Biochemist: We have a nanobody designed against a bacterial glycosyltransferase.

Target: MNKDVIKVFIGYDPVESIAWHAMTSSIYEKSTRPVAIIPVNIRNLKGIFTRDRDPKQSNEFSITRFLVPYLCGYEGFAIFFDCDMLLRVDIAEIFDVLDQQPKKALYVVKHTYEPRNDIKYLNTVQYKYPRKNWSSVVLWDCGHKKNHILTSDFVNHASPMDLHRFTWLDDDEIGELDVRWNWLVGEYDSPPNDVKNIHWTVGGPYFDEYKNSDFSDEWFSQKDRFNFCQQRPKS

Starting design: QLQLVESGGGLVQAGGSMRLSCAASGTIDFFDMGWHRQAPGKQRELVAKILLSYIKYDDSVKGRFTISRDNTKNTVYLQMNSLKVEDTAVYYCAATEGGPGGSEYWGQGTQVTVSS

How does it sit?

Structural biologist: Every structure and binding outcome here comes from prediction, not measurement. Numbering each chain sequentially, the binder's CDR2 makes most of the contacts. Its Leu51 and Leu52 cover a hydrophobic patch around target Ile149 and Phe154, while Lys49, Ser53 and Tyr54 add polar interactions. Phe30 in CDR1 and Pro100 in CDR3 also reach the target. Each design modifies the best so far, the template.

Biochemist: Take Leu51 to His, Leu52 to Val and Tyr54 to Ala. The leucines cover that patch, and the tyrosine hydrogen-bonds to target Asp153. Might this design be expected to bind more poorly?

Structural biologist: Yes, poorer binding is expected, and no reliable pose emerges. Smaller or more polar side chains may leave the patch poorly covered.

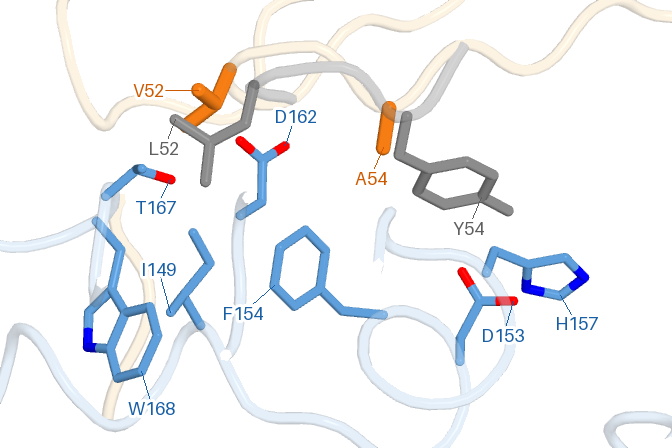
Leu52 to Val and Tyr54 to Ala on the template's pose near target Phe154, with old side chains gray, new ones orange and target residues blue. In every panel, a dashed line is a polar contact in that particular model; the text counts only contacts that most of the models share.

Biochemist: How does Leu52 to Ile, Ser53 to Lys and Tyr54 to His fare? Those positions touch target Trp168, Asp162 and His157, respectively.

Structural biologist: It is predicted to fare worse, with its placement uncertain. Lysine could in principle pair with target Asp162, but may be too long to replace serine there.

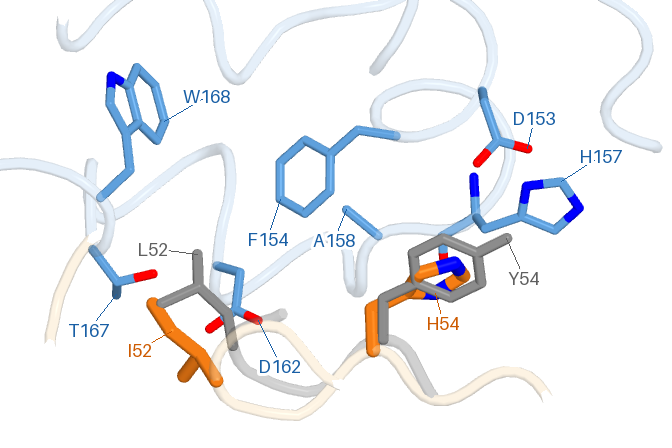
Leu52 to Ile and Tyr54 to His on the template's pose, near target Trp168 and His157.

Biochemist: Binder Phe30 rests against target Lys146 and Pro100 against target Tyr74, while Ile55 in CDR2 has no lasting contact. With Phe30 to Tyr, Ile55 to Thr and Pro100 to Thr, is binding tightened or loosened?

Structural biologist: Loosened, going by the prediction, which settles on no pose. All three changes add polarity, perhaps at the expense of packing.

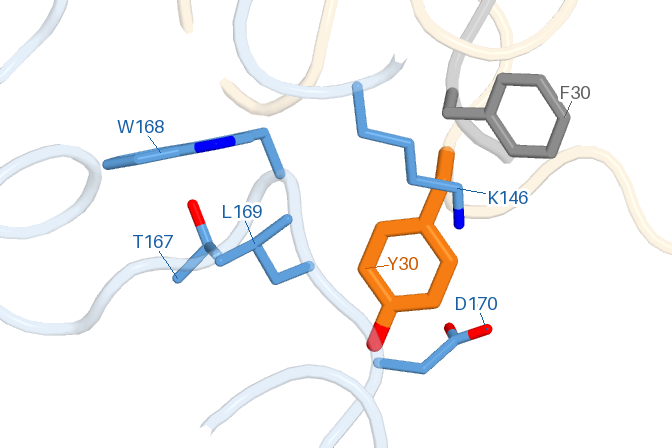
Phe30 to Tyr beside target Lys146 and Trp168.

Biochemist: Consider Tyr54 to Asn, Gly98 to Tyr and Gly99 to His. The old tyrosine lies against target Phe154 and His157; both CDR3 glycines graze target His148. Should we expect poorer binding?

Structural biologist: Yes, predicted binding falls. There is no dependable pose, but losing the ring or crowding the loop could contribute.

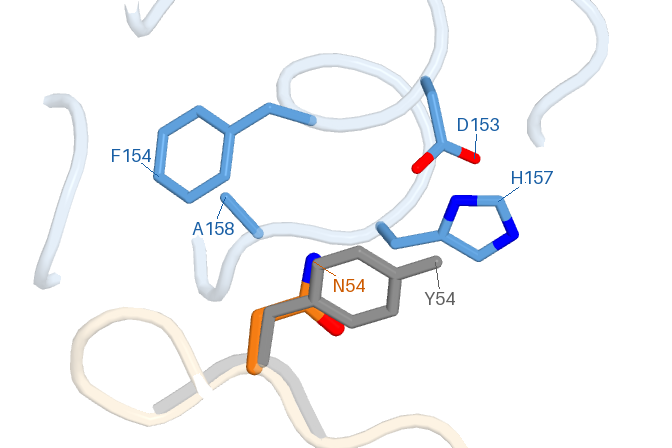
Tyr54 to Asn on the template's pose, near target Asp153 and His157.

Biochemist: What about Lys49 to Phe, Leu51 to Val and Tyr54 to Trp? The lysine forms a salt bridge with target Asp153, and the others touch target Phe154.

Structural biologist: It fares worse in the prediction and cannot be placed with confidence. Phenylalanine cannot form that bridge, a plausible cost, though the changes aren't separated. The starting design remains the template.

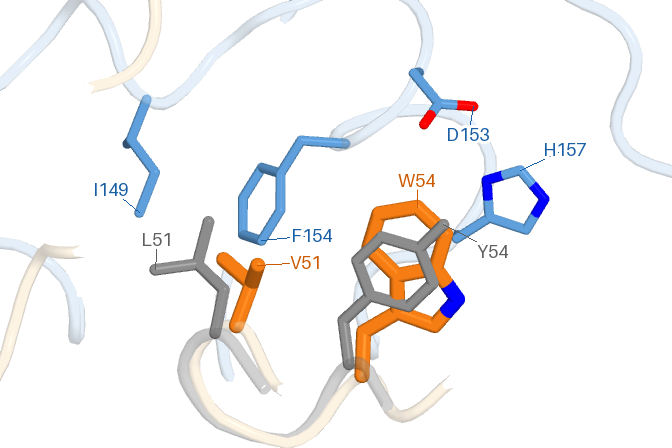
Tyr54 to Trp and Leu51 to Val near target Ile149, Asp153 and Phe154.

Biochemist: Do Phe31 to Leu in CDR1, Leu51 to Gln, and Glu104 to Thr in CDR3 tighten or loosen binding? Only Leu51 has steady contacts, with target Ile149 and Phe154.

Structural biologist: They are predicted to tighten it greatly, so this becomes the template. Gln51 touches the same pair, Leu31 and Thr104 make no steady contact, and Ser53 loses its backbone hydrogen bond to target Asp162. Those contacts don't explain the gain, and no single change can take credit.

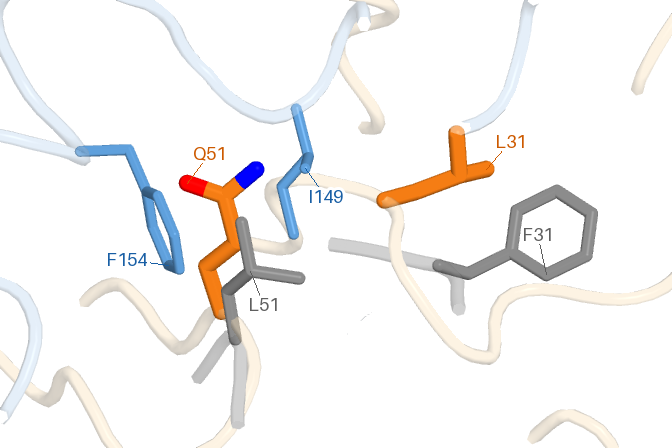
Leu51 to Gln and Phe31 to Leu, with target Ile149 and Phe154.

Biochemist: Might Gln51 to Trp alone, over those same two target residues, be expected to bind more poorly?

Structural biologist: Yes, far poorer binding is expected, without a trustworthy pose. Tryptophan is probably too bulky for that space.

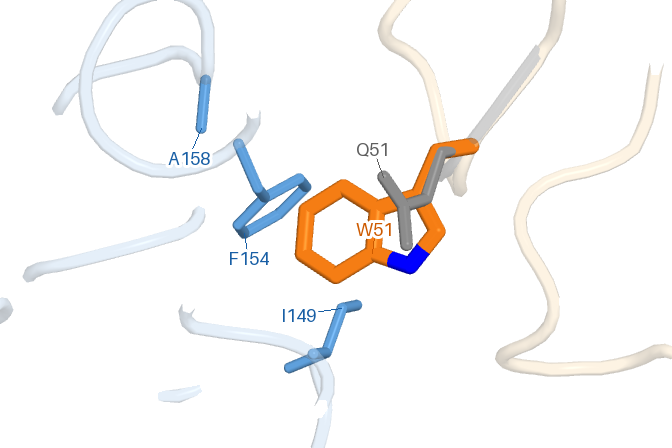
Gln51 to Trp on the template's pose, near target Ile149 and Phe154.

Biochemist: How does Phe30 to Leu, Ser53 to Tyr and Tyr54 to Phe compare? In this template Phe30 touches target Lys146, Ser53 hydrogen-bonds to target Asp162, and Tyr54 to target Asp153 and His157.

Structural biologist: It is predicted to fare far worse, and its contacts are unresolved. A large ring may not fit where serine sat, though the other changes could contribute.

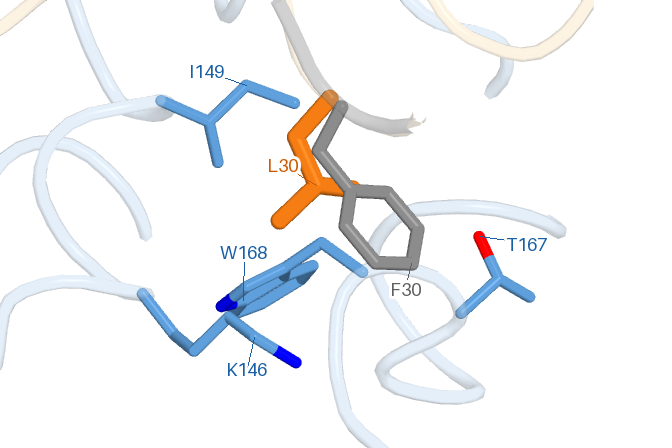
Phe30 to Leu near target Lys146, Ile149 and Trp168.

Biochemist: With Gln51 to Leu, Leu52 to Met and Ile55 to Glu, is binding tightened or loosened? The first two positions cover the hydrophobic patch; the third has no regular partner.

Structural biologist: Greatly loosened, by the look of the prediction, with no clear placement. Leu51 fitted in the starting design, so the methionine or added negative charge may matter, but losing glutamine could too.

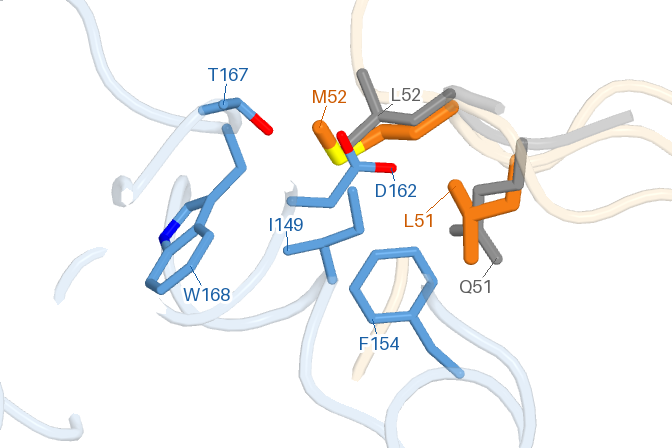
Leu52 to Met and Gln51 to Leu near target Ile149, Phe154 and Trp168.

Biochemist: Take Ser53 to Gln, Gly98 to Gln and Gly99 to Tyr. The serine bonds to target Asp162; Gly98's backbone now hydrogen-bonds to target His148, which Gly99 brushes. Is poorer binding expected?

Structural biologist: Yes, predicted binding is much poorer, and no convincing pose appears. Each change enlarges a small residue close to the target, which suggests crowding.

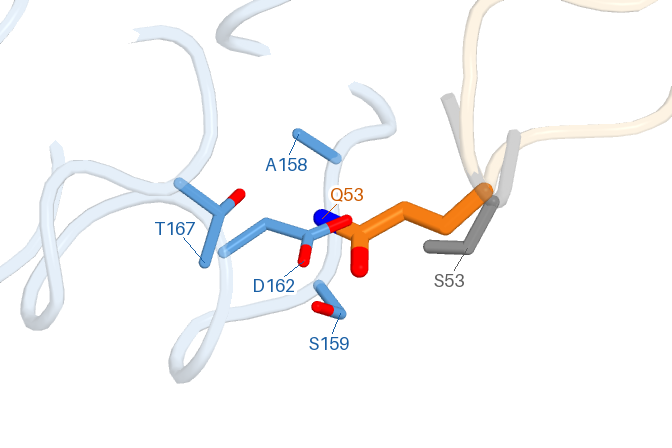
Ser53 to Gln on the template's pose, near target Ser159 and Asp162.

Biochemist: How does Phe30 to Trp, Leu52 to Lys and Tyr54 to Phe fare? The old residues meet target Lys146, the hydrophobic patch and target His157, respectively.

Structural biologist: Far worse, as modelled. The pose is uncertain, but burying lysine's charge against target Phe154 and Trp168 would probably be costly.

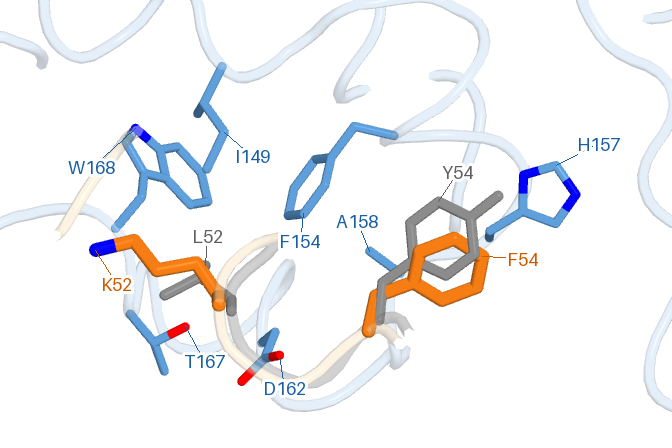
Leu52 to Lys and Tyr54 to Phe on the template's pose, near target Phe154, His157 and Trp168.

Biochemist: Does Phe30 to Val alone, replacing the ring against target Lys146, tighten or loosen binding?

Structural biologist: It tightens predicted binding and joins the template. Val30 keeps that contact and also reaches target Ile149 and Trp168. A smaller aliphatic side chain seems to settle into the patch more readily.

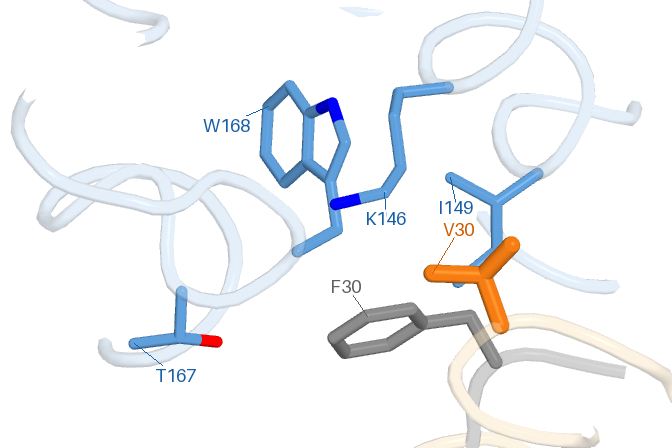
Phe30 to Val near target Lys146, Ile149 and Trp168.

Biochemist: Now Val30 to Leu, Gln51 to Met and Ser103 to Lys. The valine and glutamine both touch target Ile149, while the CDR3 serine has no stable contact. Might this bind more poorly?

Structural biologist: No, it is expected to bind better, and all three changes carry forward. Leu30 keeps valine's partners, Met51 touches only target Phe154, Lys103 finds no steady partner, and Pro100 gains target His148. However, Leu52 loses target Ile149, and Tyr54 loses its hydrogen bond and packing with target Asp153. The interface may settle differently, but the cause of the gain is unclear.

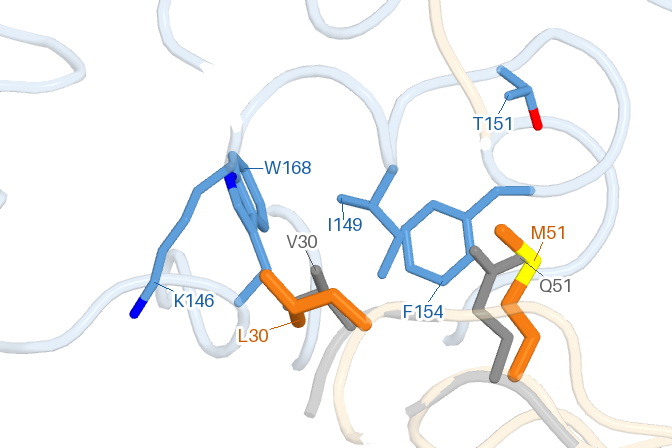
Val30 to Leu and Gln51 to Met near target Ile149, Phe154 and Trp168.

Biochemist: How does Leu30 to Gln, Met51 to Asn and Gly99 to Trp fare? The first two sit on the patch, and the glycine skims target Tyr74 and His148.

Structural biologist: It is predicted to fare far worse, with no reliable pose. Polarity at binder position 51 is an incomplete explanation, since glutamine was tolerated. Asparagine's shorter reach, a polar residue at 30 or tryptophan's bulk could each contribute.

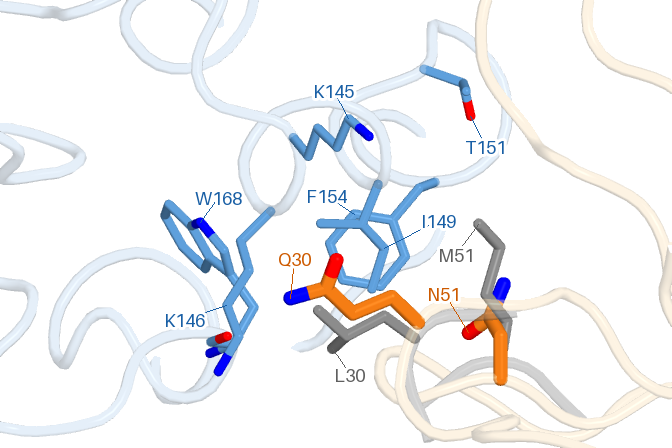
Leu30 to Gln and Met51 to Asn on the template's pose, near target Ile149 and Phe154.

Biochemist: Which design ranks best overall?

Structural biologist: The one carrying Leu30, Leu31, Met51, Lys103 and Thr104. Its interface is confidently modelled, and its predicted binding is far better than the starting design's.

Final design: QLQLVESGGGLVQAGGSMRLSCAASGTIDLLDMGWHRQAPGKQRELVAKIMLSYIKYDDSVKGRFTISRDNTKNTVYLQMNSLKVEDTAVYYCAATEGGPGGKTYWGQGTQVTVSS

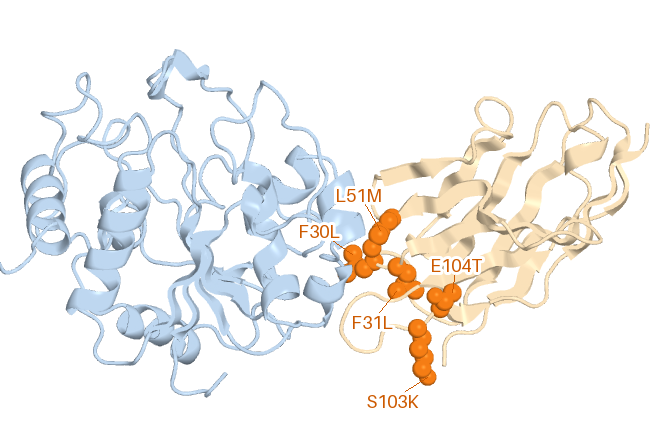
The final complex, with the target pale blue, the binder pale orange and side chains that differ from the start as orange spheres.

Biochemist: So what does this target want from a binder?

Structural biologist: The predictions favor medium-sized side chains on the patch formed by target Ile149, Phe154 and Trp168: leucine or valine at binder position 30, methionine or glutamine at 51, and leucine at 52. Around it, they favor keeping Lys49 paired with target Asp153, the small Ser53 hydrogen-bonded to target Asp162, Tyr54 against target His157, and Pro100 against target Tyr74 and His148. Binder Asp32 lies near target Asp153, a possible repulsion that no design tests.

They argue most directly against tryptophan at 51. They also disfavor a charge at 52, bulk at 53, 98 or 99, and replacing Lys49 or Tyr54, though those warnings rest on designs with several changes at once.